Side-chain edits to a nanobody against a T9SS type A sorting domain-containing protein

A surface built from strands and loops asks a binder to cover nonpolar side chains while also satisfying the charges and backbone groups among them. The site on this bacterial T9SS type A sorting domain-containing protein posed that problem, with aromatic and aliphatic residues lying beside lysines and a loop bearing a glutamate. All structures and binding effects described here were computed, not measured.

Target sequence: NDKESRLSVYPSFVDHEVNIKGIPQTDSPTKIYIFNSSGEVLYIKEVYDNKQITVDCSGFNAGVYFVKVVSGNISMSERFIKK

Starting nanobody: EVQLVESGGGLVQPGGSLRLSCAASGFSFEGPYYIHWVRRAPGKGEELVARIFIEIGVTYYADSVKGRFTISADISKNTAYLQMNSLRVEDTAVYYCARNSYEGYEIVSGLDNAHWGQGTLVTVSS

Backbone model:
């Protein structure tokens, strides 16, 4: 049962911090990437559990950003808008 | 020593296709690296054609080639590719691959102090 395994990125309109939850639990480390619409990767983190992650976006320019989470064979994506 | 060796250039008629290769050594494609394809036409400056962040396959294309060119990477072969379709005379140039400069723990997407290959000539002519 994986009702709670969907990737959730909030808030949708980010002022300072974005929260990422629903990170899958696998036997592999999980990598979290944030990149902009030009494909520039601004954040990479490797985690070993499924706890919620909070990312400081104060230094990000305004625009659309994408969150990609890769763990073993699982890949999930969401987006947010930085104000 | 980081080395990039381009190949696959040649003479082709307008509307034709070529596939360029960029064979890399001295680093692994499993790291957080960008590969860029940049071209220099005679008498013109450099134009970024395409870029890929290898680890997750995020790409960027210049408007002049969008829809016609495809950048890709084969991690197991440590090689990047540029598939060029629907070639035009204006695509005639020396094509270079370049890897971003990665200093310390920061991720750098630009080409300042990048590692460059020697280039491969593509000529599109009837």
């Amino acid at each position: 049962n994986d009702k709670e395994s969907r990737l959730s990125v909030y808030p949708s309109f980010v002022d300072h911090e974005v929260n990422i939850k629903g990170i899958p639990q696998t036997d592999s480390p999980t990598k979290i990437y944030i990149f902009n619409s030009s494909g520039e990767v601004l954040y990479i983190k490797e985690v070993y559990d499924n706890k919620q992650i909070t990312v400081d976006c104060s230094g990000f320019n305004a625009g659309v950003y994408f969150v990609k989470v890769v763990s073993g064979n699982i890949s999930m994506s969401e987006r947010f808008i930085k104000k | 020593e980081v080395q990039l060796v381009e190949s696959g250039g040649g003479l082709v008629q307008p509307g034709g296709s070529l596939r360029l290769s960029c064979a890399a050594s001295g680093f692994s494609f499993e790291g957080p690296y960008y590969i860029h394809w940049v071209r220099r036409a005679p008498g013109k400056g450099e134009e970024l054609v395409a870029r890929i962040f290898i680890e997750i396959g995020v790409t960027y294309y210049a408007d002049s080639v969008k829809g016609r060119f495809t950048i890709s990477a084969d991690i197991s072969k440590n090689t990047a590719y540029l598939q060029m379709n629907s070639l035009r005379v204006e695509d005639t140039a020396v094509y270079y691959c370049a890897r971003n400069s990665y200093e310390g723990y920061e991720i750098v997407s630009g080409l300042d102090n990048a590692h460059w290959g020697q280039g491969t000539l593509v000529t599109v002519s009837s």

Numbering is sequential along each chain and follows no antibody scheme. The starting binder engaged mainly through CDR2, whose Phe53, Ile56 and Val58 lay over a patch that included target Tyr33, Phe35, Val41 and Ile44. Binder Tyr34, Arg51 and Glu55 supplied polar contacts. Each step edited the best binder so far, the incumbent, and was compared with it.

Step 1 combined I56M and S109K. Binder Ile56 had rested against target Tyr33, Phe35 and Lys68, while Ser109 in CDR3 grazed target Glu40. The pair was predicted to weaken binding and was dropped. No reliable model of the complex emerged to show which edit was responsible.

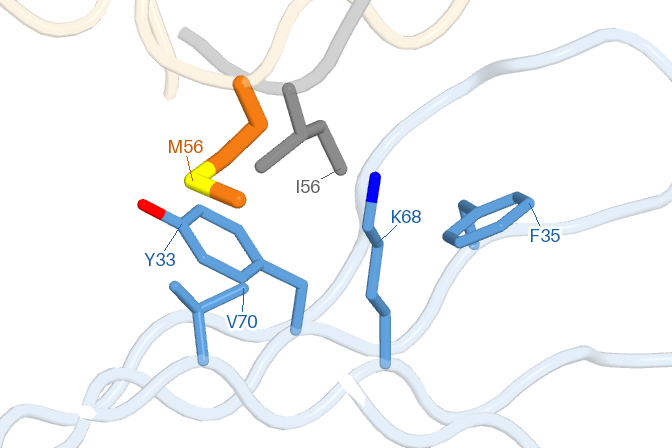
I56M near target Tyr33, Phe35 and Lys68, with the old side chain gray, the new one orange and target residues blue. The close-ups each come from a single predicted structure, whose polar contacts are dashed; the text follows the consensus of the predictions, so the two can differ.

Step 2 made N100S and V108T in CDR3, where neither original residue consistently touched the target. Computed binding went up, and both edits were carried forward. The new residues also lacked steady contacts, but the binder shifted: its Tyr102 settled against target Val41 and Ile44, while its Ile107 left Ile44. The benefit may have come indirectly, through the shape of the loop.

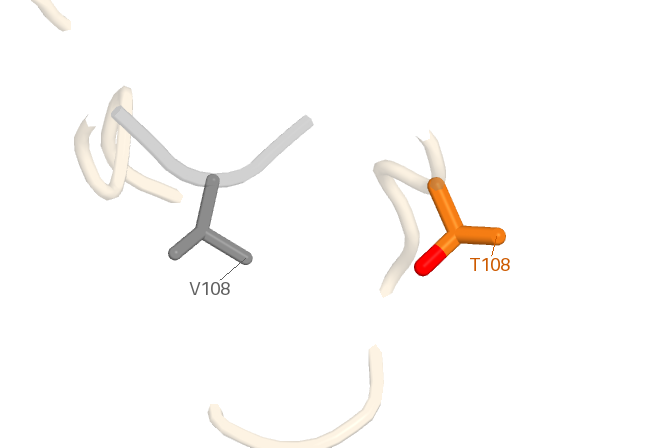
V108T, with the old binder overlaid on the new pose and no target residue close enough to draw.

Step 3 paired Y34Q in CDR1 with I56F. Binder Tyr34 had hydrogen-bonded to the backbone of target Val41, and Ile56 had contacted target Tyr33, Phe35 and Lys68. The edits were predicted to destabilize the complex greatly and were discarded. The variant could not be placed reliably; glutamine's shorter reach or phenylalanine's bulk could have contributed.

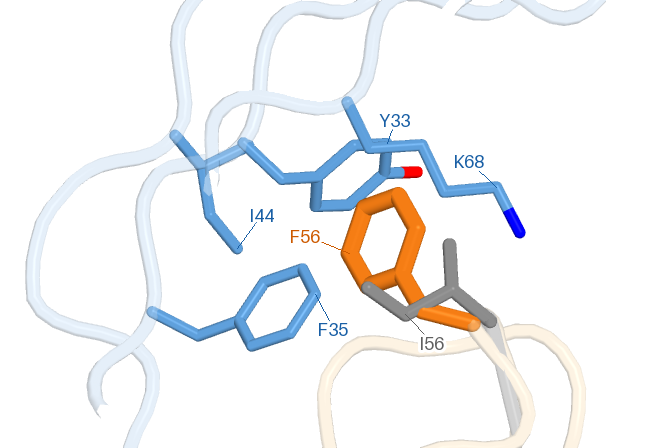
I56F overlaid on the earlier pose, near target Tyr33, Phe35, Ile44 and Lys68.

Step 4 introduced R51W in CDR2 and Y105W in CDR3. Binder Arg51 had hydrogen-bonded to the backbone of target Ser38, and Tyr105 had lain against target Gly59 and Phe60. Computed binding went down sharply, and the incumbent stood. With the pose uncertain, the effects of the two tryptophans could not be separated.

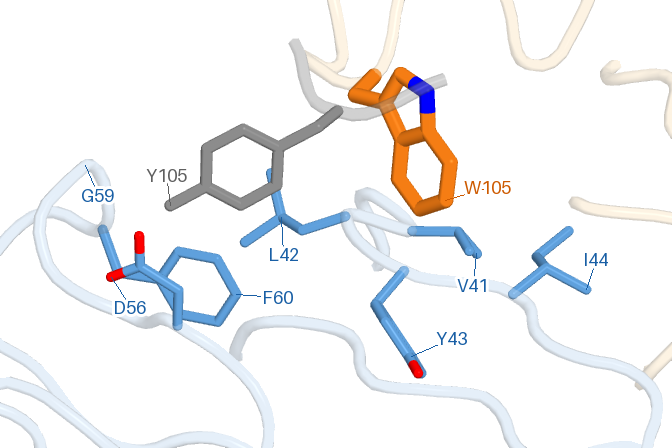
Y105W overlaid on the earlier pose, with target residues including Leu42, Gly59 and Phe60.

Step 5 made Y105R alone, replacing the ring that lay on target Gly59 and Phe60. The edit was predicted to strengthen binding and was kept. Binder Arg105 gave up that packing and only brushed target Leu42, so the contacts did not explain the gain.

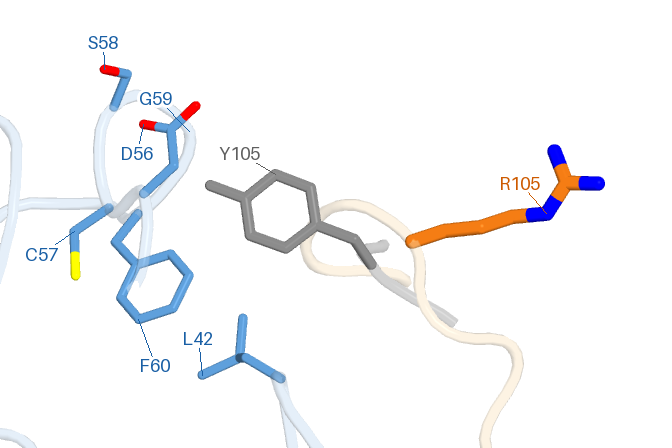
Y105R near target Leu42, Asp56, Gly59 and Phe60.

Step 6, R51E, reversed the charge of the residue bonded to the backbone of target Ser38. It was expected to hurt binding severely and was rejected. No dependable pose was found. Arginine can donate hydrogen bonds to a backbone carbonyl and glutamate cannot, which probably contributed.

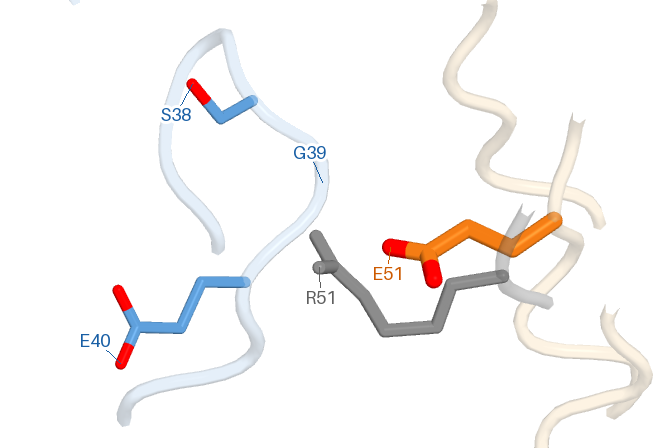
R51E beside target Ser38, Gly39 and Glu40.

Step 7 combined E55Y in CDR2 with I107V in CDR3. Binder Glu55 had formed a salt bridge with target Lys31 and both hydrogen-bonded to and leaned on target Tyr33; binder Ile107 had contacted target Glu40. The pair was predicted to weaken binding greatly and was dropped. The pose was unresolved, and loss of the salt bridge was a plausible cause, though not isolated.

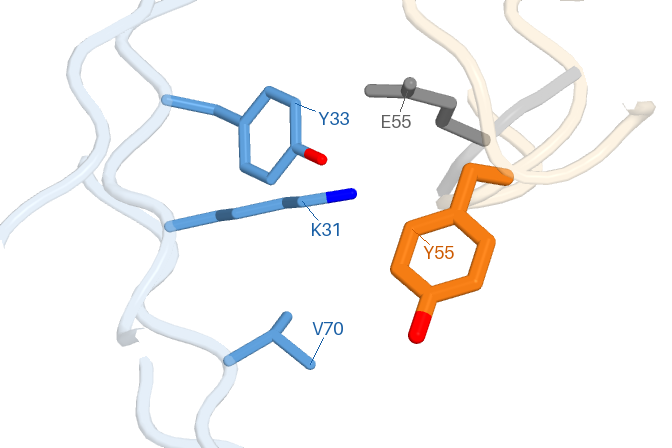
E55Y near target Lys31, Tyr33 and Val70.

Step 8 made Y34F and I107L, altering the residues that bonded to the target's Val41 backbone and rested on its Glu40, respectively. Computed binding fell steeply, and neither edit was kept. No trustworthy pose remained to distinguish the missing hydroxyl from the altered branching.

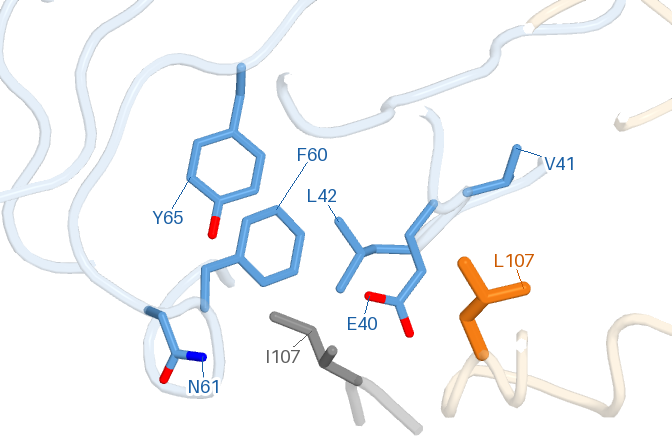
I107L overlaid on the earlier pose, near target Glu40, Val41, Leu42 and Asn61.

Step 9, R51S, shortened the side chain that had reached the backbone of target Ser38. It was predicted to destabilize the complex substantially and was rejected. Binder Ser51 made no lasting contact, although binder Tyr102 gained hydrogen bonds to the backbone of target Leu42 and Tyr43. As with glutamate, the likely cost was the loss of a long hydrogen-bond donor.

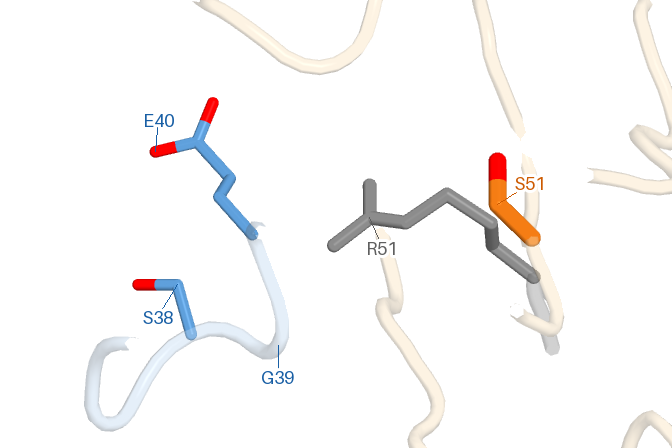
R51S beside target Ser38, Gly39 and Glu40.

Step 10 made P32L in CDR1, where proline had only grazed target Ile44. Computed binding went up markedly, and the variant became the incumbent. Binder Leu32 packed against Ile44, while binder Phe53 lost contact with target Tyr33. The longer aliphatic side chain probably buried more nonpolar surface, and removing proline may also have relaxed the loop.

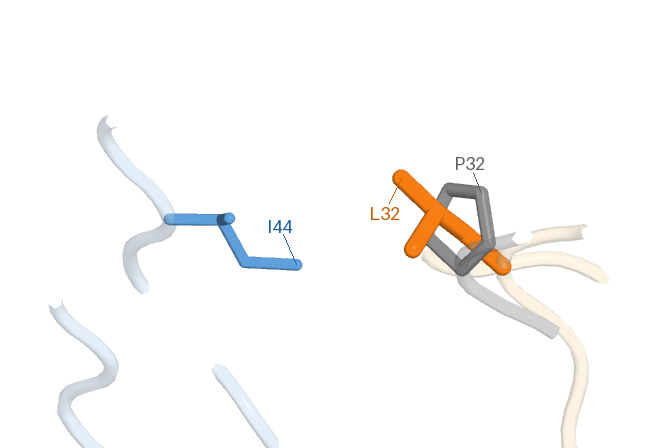
P32L next to target Ile44.

Step 11 made Y34F alone, removing the hydroxyl from the tyrosine bonded to the backbone of target Val41. This was predicted to weaken binding greatly, and tyrosine stayed. The variant had no reliable pose despite retaining the ring, which suggested that the hydrogen bond helped to anchor the binder.

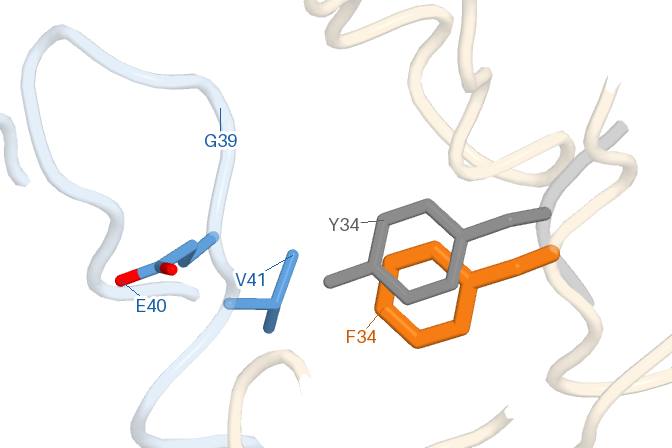
Y34F beside target Gly39, Glu40 and Val41.

Step 12 paired R105Y with I107L. Binder Arg105 had lightly touched target Val41 and Leu42, while Ile107 had packed against target Glu40 and bonded to it through its own backbone. The pair was expected to hurt considerably and was discarded. Leu107 moved onto target Leu42, and Tyr105 skimmed Leu42 and Phe60. Binder Glu106 lost its hydrogen bond to target Asn61 and its contact with Glu40. These losses apparently outweighed any relief from separating the two glutamates.

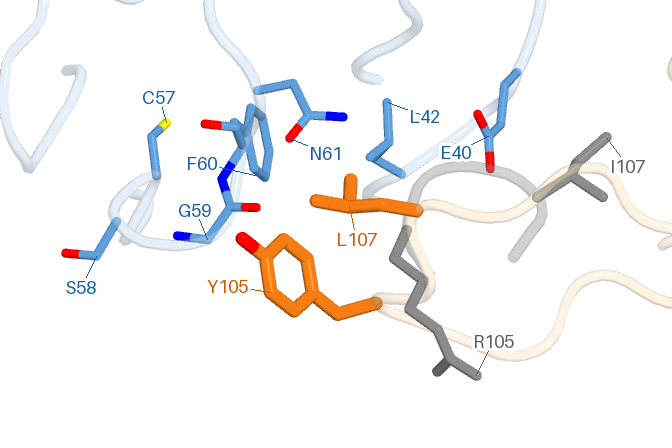
I107L and R105Y near target Glu40, Leu42, Phe60 and Asn61, with the old binder overlaid on the new pose.

Step 13 combined L32Y, at the contact with target Ile44, and I56V, at the contact with target Tyr33, Phe35 and Lys68. Computed binding went down, and the incumbent remained. Binder Tyr32 still met Ile44, but Val56 no longer reached Phe35. That gap may explain the decline, although a cost from the tyrosine could not be excluded.

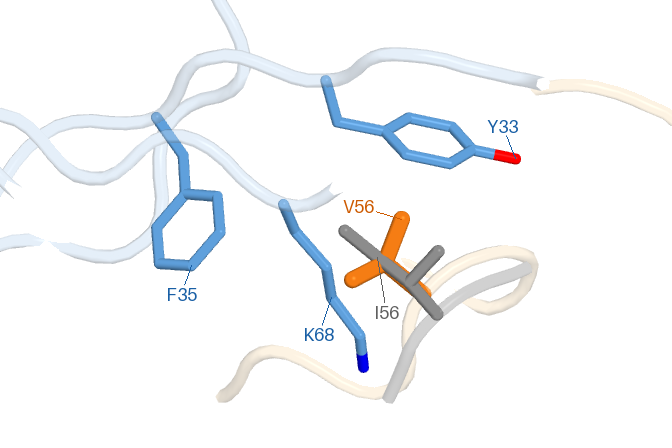
I56V against target Tyr33, Phe35 and Lys68.

Step 14 made S100N and R105Y. Binder Ser100 had no steady contact, and Arg105 had brushed target Val41 and Leu42. These reversions were predicted to destabilize the complex greatly and were not kept. Neither restored residue held a contact, and the binder shifted, its Tyr102 leaving target Val41 and Ile44 as its Ile107 returned to Ile44. This reversed the rearrangement of step 2, hinting that position 100 influenced how CDR3 sat, though it was never edited alone.

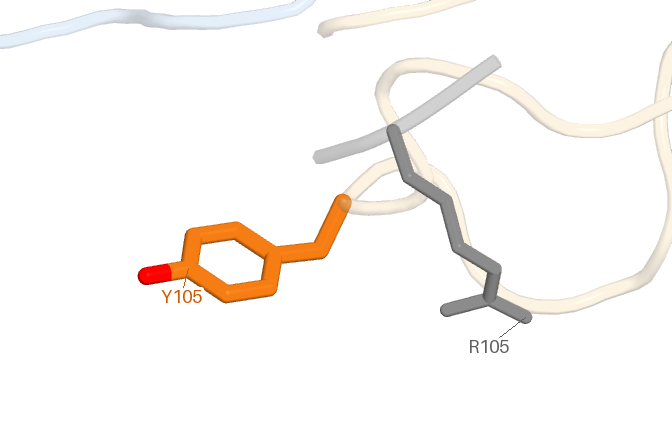
R105Y, with the old binder overlaid on the new pose and no target residue near enough to show.

Step 15, F53K, replaced the CDR2 ring that covered target Val41 and Ile44. Computed binding dropped sharply, so phenylalanine was retained. The complex could not be modelled with confidence; a charged amine was presumably a poor partner for two aliphatic side chains.

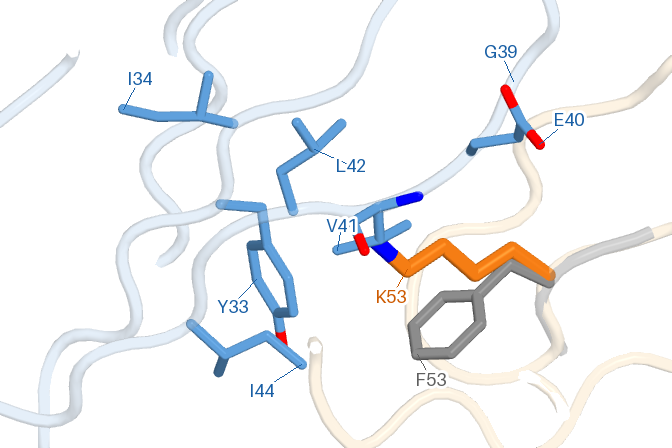
F53K overlaid on the earlier pose, with target residues including Tyr33, Val41 and Ile44.

Step 16 made Y34D at the hydrogen bond to the backbone of target Val41. It was expected to hurt greatly and was rejected. Asp34 held no contact, and the pose shifted, bringing the binder's own Tyr33 against target Lys31, Tyr33 and Ile44. Binder Leu32 and Glu55 lost packing, and Arg51 lost its bond to target Ser38. Aspartate, like phenylalanine, apparently could not replace the anchoring hydroxyl.

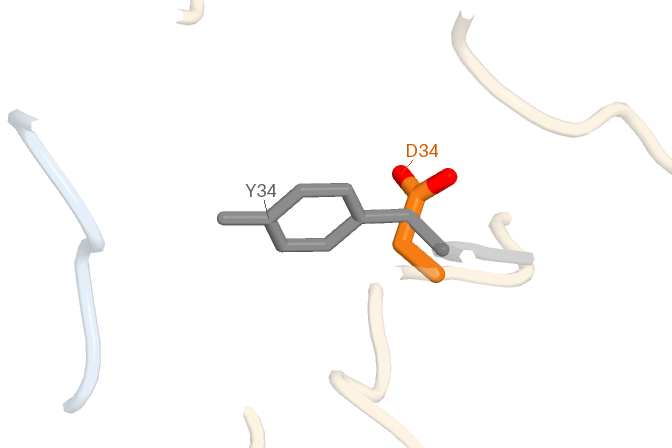
Y34D, with the old binder overlaid on the new pose and no target residue within drawing range.

Step 17 made I107L alone, at the contact with target Glu40. Computed binding was essentially unchanged, and the incumbent kept isoleucine. Leucine preserved both the packing and the backbone hydrogen bond, and binder Tyr34 gained contact with Glu40. The loss in step 12 therefore probably arose from R105Y, alone or in combination with leucine.

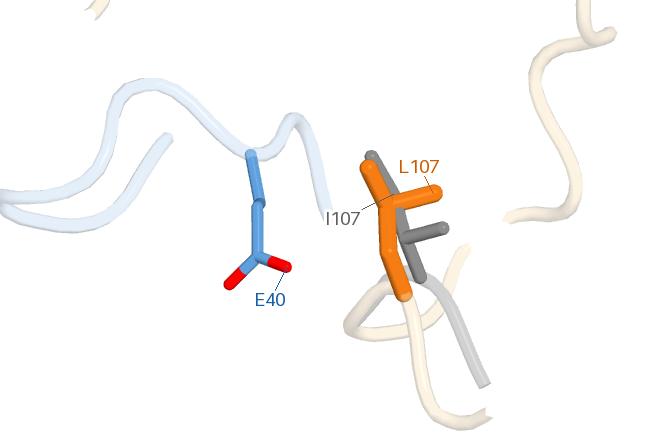
I107L beside target Glu40.

Step 18 combined R51Q and I56L, changing the partner of the target's Ser38 backbone and the residue on its Tyr33, Phe35 and Lys68. The pair was predicted to weaken binding severely and was dropped. No credible pose emerged. The result matched the other replacements of binder Arg51, but leucine's share was unknown.

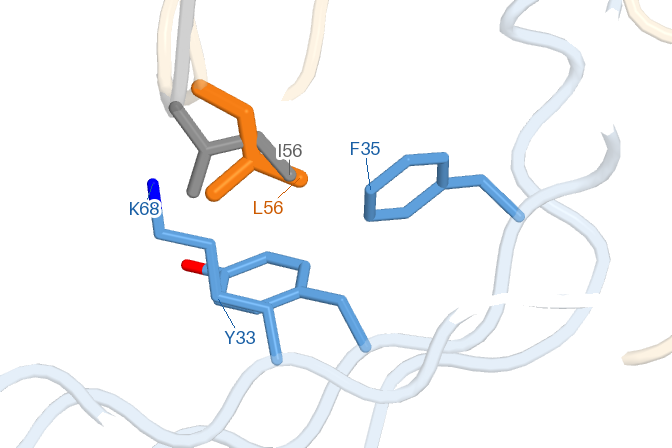
I56L near target Tyr33, Phe35 and Lys68.

Step 19 paired Y34F with R105Y, at the bond to the target's Val41 backbone and the light contact with its Val41 and Leu42. Computed binding went down steeply, and the incumbent stood. The pose was again uncertain, and step 11 suggested that losing the hydroxyl was enough to account for this.

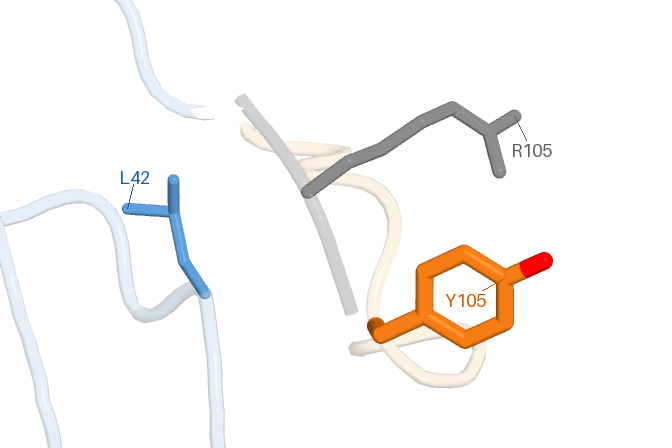
R105Y overlaid on the earlier pose, near target Leu42.

The best design overall was the incumbent from step 10, carrying P32L, N100S, Y105R and V108T. It was predicted to bind much more strongly than the starting nanobody, and its interface was modelled with confidence.

Final nanobody: EVQLVESGGGLVQPGGSLRLSCAASGFSFEGLYYIHWVRRAPGKGEELVARIFIEIGVTYYADSVKGRFTISADISKNTAYLQMNSLRVEDTAVYYCARSSYEGREITSGLDNAHWGQGTLVTVSS

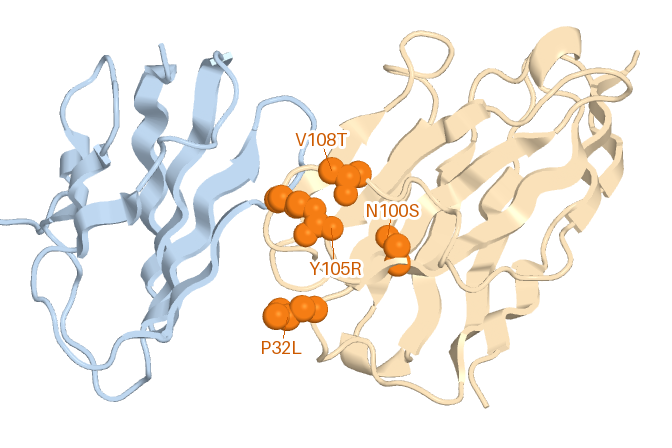
The final complex, with the target pale blue, the binder pale orange and the side chains that differ from the start as orange spheres.

The predictions favored a binder that hydrogen-bonded to the target's backbone while covering the nonpolar patch beside it. The clearest preferences were binder Tyr34, with its hydroxyl, for target Val41 and binder Arg51, a long donor, for target Ser38. Around target Val41 and Ile44, they favored the aliphatic or aromatic side chains of binder Leu32, Phe53 and Tyr102, the last also bonding to the Ile44 backbone. Branched binder Ile56 and Val58 covered the area around target Phe35, and acidic Glu55 paired with target Lys31, although none of these three was tested alone.

In CDR3, the predictions favored Ser100 together with Thr108, and arginine over tyrosine at 105, despite little direct contact. Binder Glu106 bonded to target Asn61, and position 107 accepted isoleucine or leucine against target Glu40. The predictions argued against removing the hydroxyl at 34, shortening or reversing the charge of Arg51, and putting lysine in place of Phe53.